# Nanobody mutations at the interface with a DUF7480 protein

The target was a DUF7480 domain-containing protein from Enterobacterales: MITMRKLFFILPLLLSGCFHLGDPRAKIYNASAVVVANHICVLIQPQGDEKMVNLTIDEAGKEDSILNKIYDAGGVAVSADKCIPTYNYPFKSGHTYNVSITLRSQDKKRKGIVPTARLYDISFTLTGKDEELVISSIN

The starting nanobody, numbered sequentially along its chain, was: QLQLVESGGGLVQAGGSMRLSCAASRNTSFVKAGWHRQAPGKQRELVAKINRYGTIYADSVKGRFTISRDNTKNTVYLQMNSLKVEDTAVYYCAAFEVDTVKTYWGQGTQVTVSS

Modelled complex:
């Protein structure tokens, strides 16, 4: 009577090498946008202790259209359920806009973890009337 | 610190072409990058800008200049065609670095268009 021993191979967790710091370039994520009471509401997904350190808004094809906000003191608080402030940016029907948001973690900076920042951006086209804006496409 | 180095400038006859290059000292995505120029006695002006969704050109260069990037080479380009004497200026590369939240500028490269 031949008893086959089940050979259990316990595969050790092999680290195939030292982990290096990841890609030093900040990753880019898609923001979302909706219209709320005829205002453009841009939404993002902050992680951990992230704060917004930069906001830009520009109109595609228009060189004098840039709003650029840089925030001191490690940035301003953000949350996934609040619209990003747009400072009365003159959104108009028939135009395409780019919004870019930089989030930065002070904890990652303190710990020497790079990248310390993530970028959210979105491009969208508005249609309808200026008093009844509609988002017609999002990139 | 991110350093940007322009190259490719020089002297060219009107109607000619020239390509400027802007190389970054480290890996960057060039998410927000552009070219500016400053002619003698004038303020620096935007020439071209590139982001993830497209490009913006000054009216004076539309149809003649093309901005592009190669993120694998950490380089932004300005192809300048049908050059005019009015295009004579020092050309500066600019790029926004996401991790430092700063705009960095190159040293500038002279472009001279002779008639």
């Amino acid at each position: 009577m031949i008893t086959m021993r089940k050979l259990f191979f316990i595969l050790p967790l092999l680290l195939s090498g030292c982990f290096h710091l990841g890609d030093p370039r900040a990753k880019i994520y898609n923001a979302s946008a909706v219209v709320v009471a005829n205002h453009i509401c841009v939404l993002i997904q902050p992680q951990g202790d992230e704060k917004m350190v930069n906001l830009t808004i520009d109109e595609a094809g228009k060189e004098d259209s840039i709003l650029n906000k840089i925030y001191d003191a490690g940035g301003v608080a953000v949350s996934a359920d609040k619209c990003i402030p747009t400072y009365n940016y003159p959104f108009k029907s028939g135009h395409t806009y780019n919004v870019s948001i930089t989030l930065r973690s002070q904890d990652k900076k303190r710990k020497g973890i790079v990248p310390t920042a993530r970028l959210y951006d979105i491009s969208f086209t508005l249609t309808g009337k200026d008093e009844e804006l509609v988002i017609s496409s999002i990139n | 610190q991110l350093q940007l180095v322009e190259s490719g400038g020089g002297l060219v006859q009107a109607g000619g072409s020239m390509r400027l290059s802007c190389a970054a000292s480290r890996n960057t995505s060039f998410v927000k990058a552009g070219w500016h120029r400053q002619a003698p006695g004038k303020q620096r002006e935007l020439v071209a800008k590139i982001n993830r969704y497209g490009t913006i050109y000054a009216d004076s260069v539309k149809g003649r200049f093309t901005i592009s990037r190669d993120n694998t080479k950490n380089t932004v380009y300005l192809q300048m065609n049908s050059l005019k004497v009015e295009d004579t200026a020092v050309y500066y590369c600019a790029a926004f670095e996401v991790d430092t939240v700063k705009t960095y500028w190159g040293q500038g490269t002279q472009v001279t268009v002779s008639s």

Every structure and every effect on binding here came from computational prediction, and none was measured.

## CDR2 beside target N98

The first mutant, G54S, was predicted to improve binding. Glycine at this position in the binder's CDR2 had made no consistent contact with the target. Serine added a small hydroxyl group that hydrogen-bonded to N98 on a target strand, a plausible source of the gain, although nearby contacts also rearranged. G54S became the baseline, the design on which further mutations were made and against which they were judged.

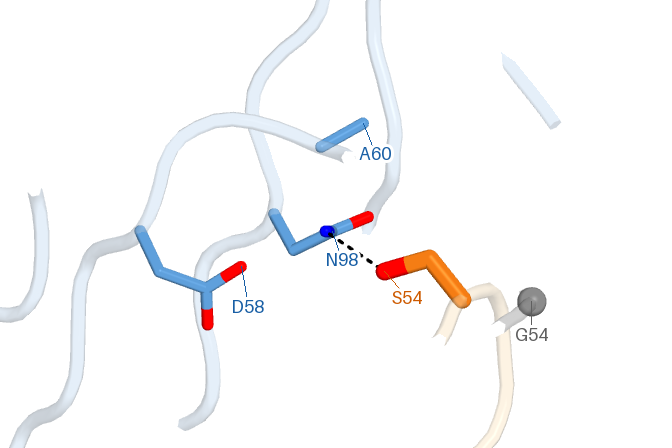
G54S is shown near target D58, A60 and N98, with the old residue in gray, the new one in orange and the target's residues in blue. The close-ups each come from a single predicted structure, whose polar contacts are dashed; the description keeps to bonds found in a majority of the models.

## CDR3 and the target loop around T116

In CDR3, D99T was predicted to impair binding severely. The binder's aspartate had hydrogen-bonded to target T116 and to the backbone of T116 and A117, while its own backbone bonded to target R104 and T116. With threonine, the nanobody could not be placed reliably on the target. A single hydroxyl was probably a poor substitute for a carboxylate, which can accept several hydrogen bonds at once.

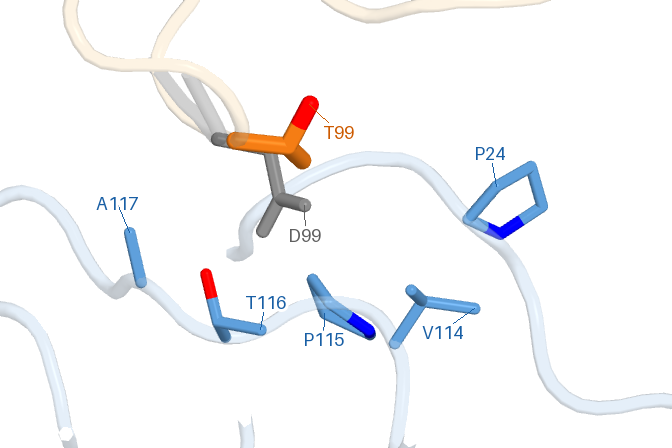
D99T is overlaid on the baseline pose beside target P115, T116 and A117.

Leucine at the same position, D99L, was also predicted to impair binding greatly. Leucine resembles aspartate in its branched shape, but its side chain cannot form hydrogen bonds, and no dependable binding mode emerged. Filling the space beside target P115 was apparently not enough, and the baseline kept D99.

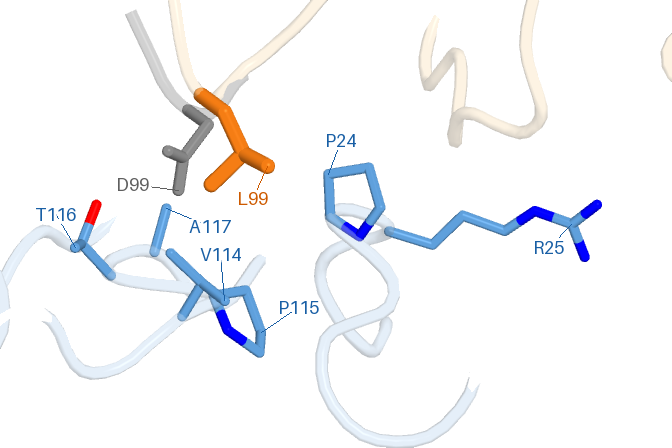
D99L is shown with target P24, R25 and the stretch from V114 to A117.

## CDR2 and CDR1 along the target's strands

The CDR2 mutation R52Y was predicted to impair binding sharply. The arginine had rested against target I28 and formed a salt bridge with target D121, making use of both its long chain and its charged tip. Tyrosine offered a surface for packing but no positive charge, which may be why the modelled complex became uncertain.

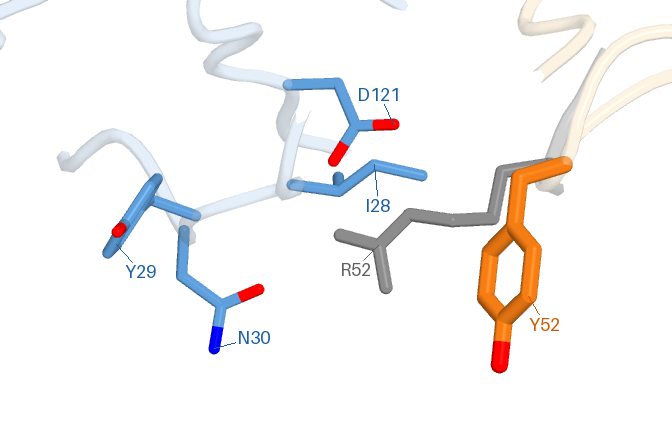
R52Y is superimposed on the baseline pose near target I28, N30 and D121.

For S29R, in CDR1, the prediction was again much impaired binding. The serine had only grazed target R25, so there was little contact to lose, yet the mutant had no convincing placement. A long, positive side chain may have crowded this spot or been repelled by the target's arginine.

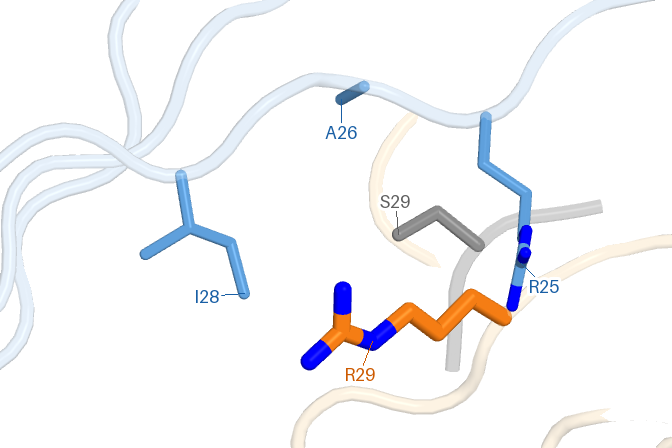
S29R is shown beside target R25, A26 and I28.

Back in CDR2, N51D was predicted to impair binding. The asparagine had been in marginal contact with target D58 and N98, and with aspartate the binder's position was left in doubt. Since the two side chains are nearly the same shape, the likely problem was a new negative charge close to target D58. The baseline still carried only G54S.

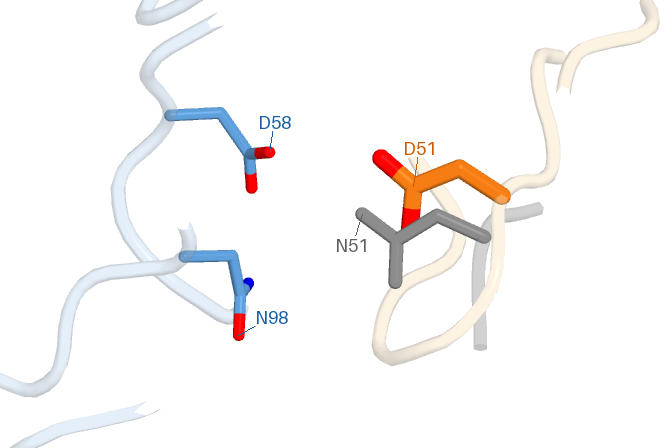
N51D is shown with target D58 and N98.

Two residues along, Y53H was predicted to improve binding. The tyrosine had hydrogen-bonded to target D121 and lain against D121, I122, S123 and N139. Histidine preserved that bond and most of the packing, so a smaller polar ring may have fitted more comfortably. Contacts were also traded elsewhere: binder N27 met target R25, while binder S54 lost its bond to target N98. Y53H joined G54S in the baseline.

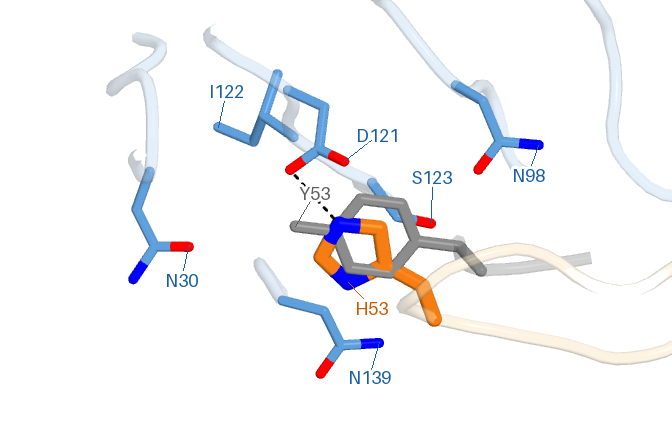
Y53H is shown among target D121, I122, S123 and N139.

## The CDR3 tip between target R104 and A117

On this baseline, D99K was predicted to impair binding heavily. The aspartate had still been bonded to target T116 and A117, whereas the lysine mutant gave no trustworthy complex. Lysine reversed the charge and put a hydrogen-bond donor in place of an acceptor, which probably left that stretch of the target without a suitable partner.

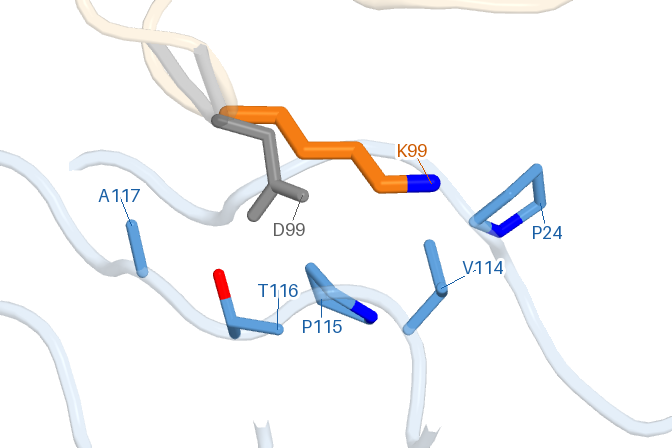
D99K is overlaid on the baseline pose near target V114, P115, T116 and A117.

D99E was predicted to improve binding greatly. Glutamate made the same contacts as aspartate: a backbone bond to target R104, packing against P115 and T116, and hydrogen bonds to T116 and A117. The contacts alone therefore did not explain the gain. One possibility is that the extra methylene let the carboxylate reach the same partners with better geometry. D99E was carried forward.

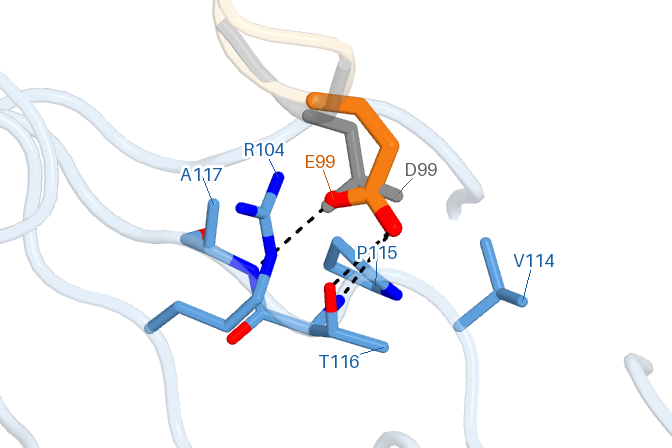
D99E is shown with target R104, P115, T116 and A117.

## Across the three binder loops

The double mutant K32N+H53S was predicted to impair binding substantially. In CDR1, K32 had hydrogen-bonded to target T56, which asparagine only brushed. In CDR2, serine gave up the histidine's bonds to target D121 and N139, along with its packing on the strand from D121 to S123. Both replacements seemed too short to maintain the old contacts, but neither was tried alone, so the loss could not be divided between them.

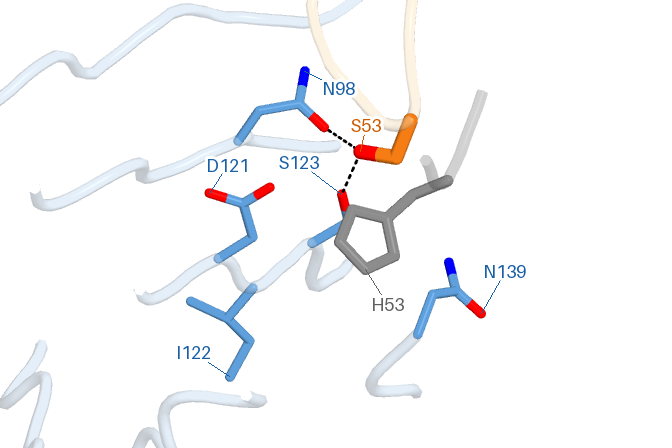
The H53S mutation of the pair is shown near target N98, D121, S123 and N139.

T28Y, in CDR1, left predicted binding essentially unchanged. Threonine had made only glancing contact with target R25, and the much larger tyrosine did no more. This position seemed to lie at the rim, where added bulk was tolerated but found little to engage. The baseline retained T28.

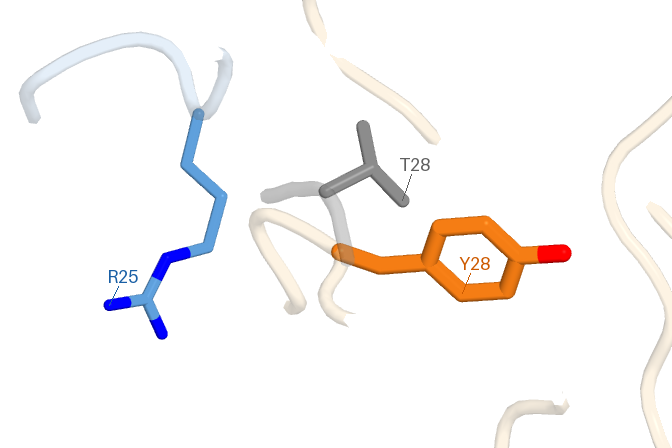
T28Y is shown next to target R25.

Together, R52Y+V98R were predicted to impair binding severely. The binder's R52 had supplied the salt bridge to target D121 and a hydrogen bond to N30, while V98 in CDR3 had nestled against target A26 and L119. The mutant could not be positioned with confidence. Arginine may have been ill suited to that nonpolar patch, but R52Y had already been very damaging alone, so this result said little about position 98.

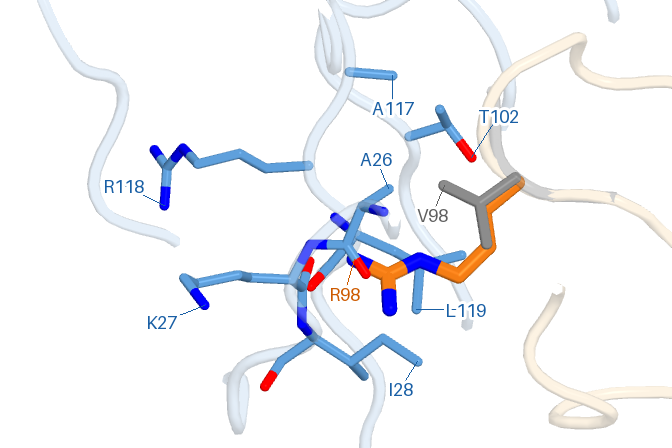
The V98R mutation of the pair is laid over the baseline pose near target A26, I28 and L119.

Another pairing of CDR2 and CDR3, R52L+V101Y, was likewise predicted to impair binding greatly. No reliable complex emerged. Leucine could not replace the arginine's salt bridge, and tyrosine added bulk where V101 had sat against target N54. Either mutation could have been responsible, though the result was consistent with a need for positive charge opposite target D121. The baseline remained G54S+Y53H+D99E.

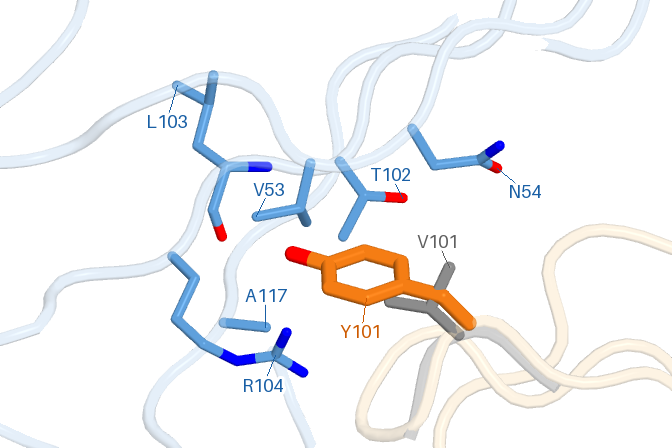
The V101Y mutation of the pair is laid over the baseline pose near target V53, N54, T102 and R104.

## The flanks near target G61 and A26

With I56Y, in CDR2, binding was predicted to improve. Isoleucine had touched A60 and G61 in a target loop. Tyrosine kept the G61 contact, and elsewhere binder R52 gained packing against target D121. A flat ring may lie well against the exposed backbone of a glycine, although these small contact changes offered no firm explanation. I56Y entered the baseline.

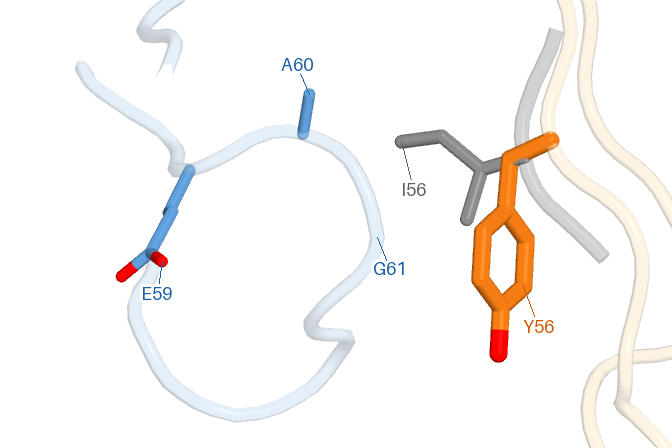
I56Y is shown beside target E59, A60 and G61.

The CDR1 mutant S29T+K32Q was also predicted to improve binding. Threonine kept the serine's hydrogen bond to the backbone of target A26 and extended its packing to I28, presumably through the added methyl group. Glutamine lost the lysine's bond to target T56 and merely skimmed I66.

Farther away, binder S54 regained its bond to target N98, binder Y56 bonded to target E63, and binder V101 reached target I70. The benefit could have come from either mutation or from this wider settling of the interface. Both were carried forward.

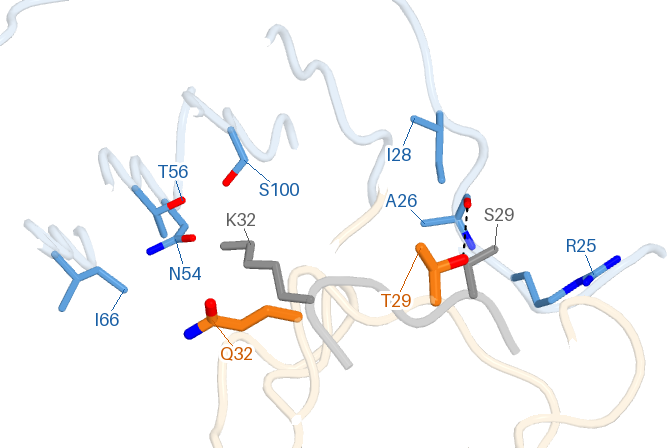
S29T+K32Q is shown with target A26, I28, N54, T56 and I66.

## Contacts at target D121, T116 and R25

H53F was predicted to impair binding strongly. Phenylalanine still touched target D121 and now met N98, but it lost the histidine's hydrogen bond to D121 and its packing against I122 and S123. The nanobody shifted on the target, and new bonds from binder N51 and S54 to target D58 did not compensate. Since tyrosine and histidine had both bonded to D121, this position appeared to need a polar group on its ring.

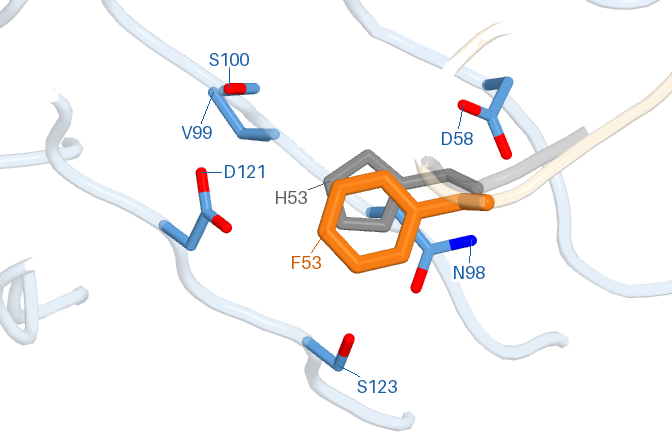
H53F is shown near target D58, N98, D121 and S123, with the baseline binder laid onto the mutant's pose.

At the CDR3 tip, E99S was predicted to impair binding by a wide margin. The backbone bond to target R104 survived, but the packing against P115 and T116 and the hydrogen bonds to T116 and A117 disappeared. The position's value therefore seemed to lie mainly in its acidic side chain, and E99 stayed.

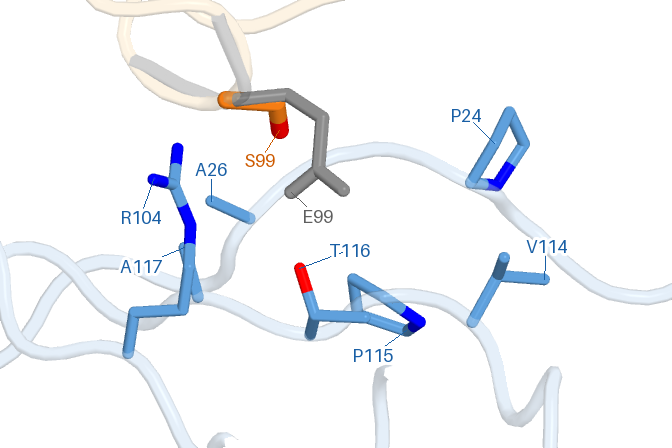
E99S is shown with target R104, P115, T116 and A117.

N27F made no appreciable difference to predicted binding. The CDR1 asparagine had leaned on target R25, and phenylalanine reached P24 as well. Touching more of this target loop brought no evident benefit, so the baseline kept N27.

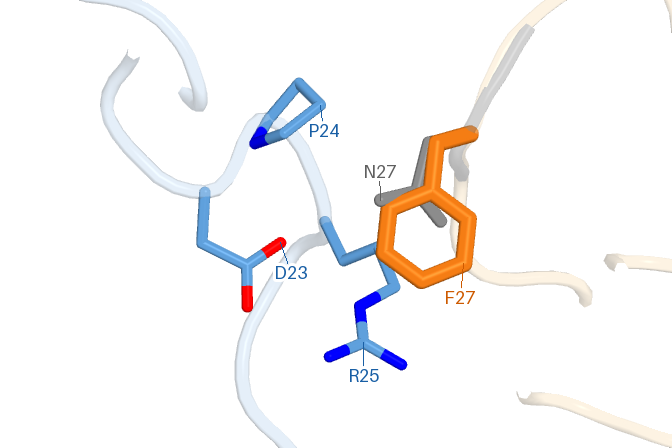
N27F is shown beside target D23, P24 and R25.

## The whole interface

The best design of the series carried S29T+K32Q+Y53H+G54S+I56Y+D99E. It was predicted to bind far better than the starting nanobody, and its interface was modelled with confidence.

Its sequence was: QLQLVESGGGLVQAGGSMRLSCAASRNTTFVQAGWHRQAPGKQRELVAKINRHSTYYADSVKGRFTISRDNTKNTVYLQMNSLKVEDTAVYYCAAFEVETVKTYWGQGTQVTVSS

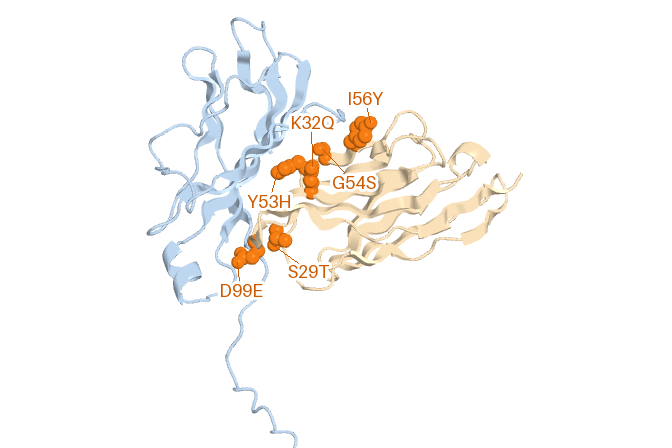
The whole final complex is shown with the target in pale blue, the binder in pale orange and the side chains that differ from the start as orange spheres.

The predictions favored a binder anchored at two polar sites. One was binder position 99, which needed an acidic side chain facing target T116 and A117, with glutamate much preferred to aspartate. Threonine, serine, leucine and lysine all fared badly there. The other was target D121, held by a salt bridge from binder R52 and a hydrogen bond from position 53. Every mutant lacking R52 was far worse, and at 53 histidine outranked tyrosine, while phenylalanine was strongly disfavored.

Around these anchors, the favored binder had a serine at 54 near target N98 and a tyrosine at 56 along the target's G61 to E63 loop. It also had a small hydroxyl-bearing residue at 29 beside target A26, although T29 was only assessed together with Q32. Binder K49 paired with target D58, and binder F96, V98 and V101 supplied packing, but none of these was tested individually.

The predictions argued against arginine at binder position 29, an acid at 51 near target D58, and shortening residues 32 and 53 together. Aromatic rings at 27 or 28 added nothing clear. Overall, they favored keeping the charges and hydrogen bonds at the anchors while adjusting the length and size of the side chains that supplied them.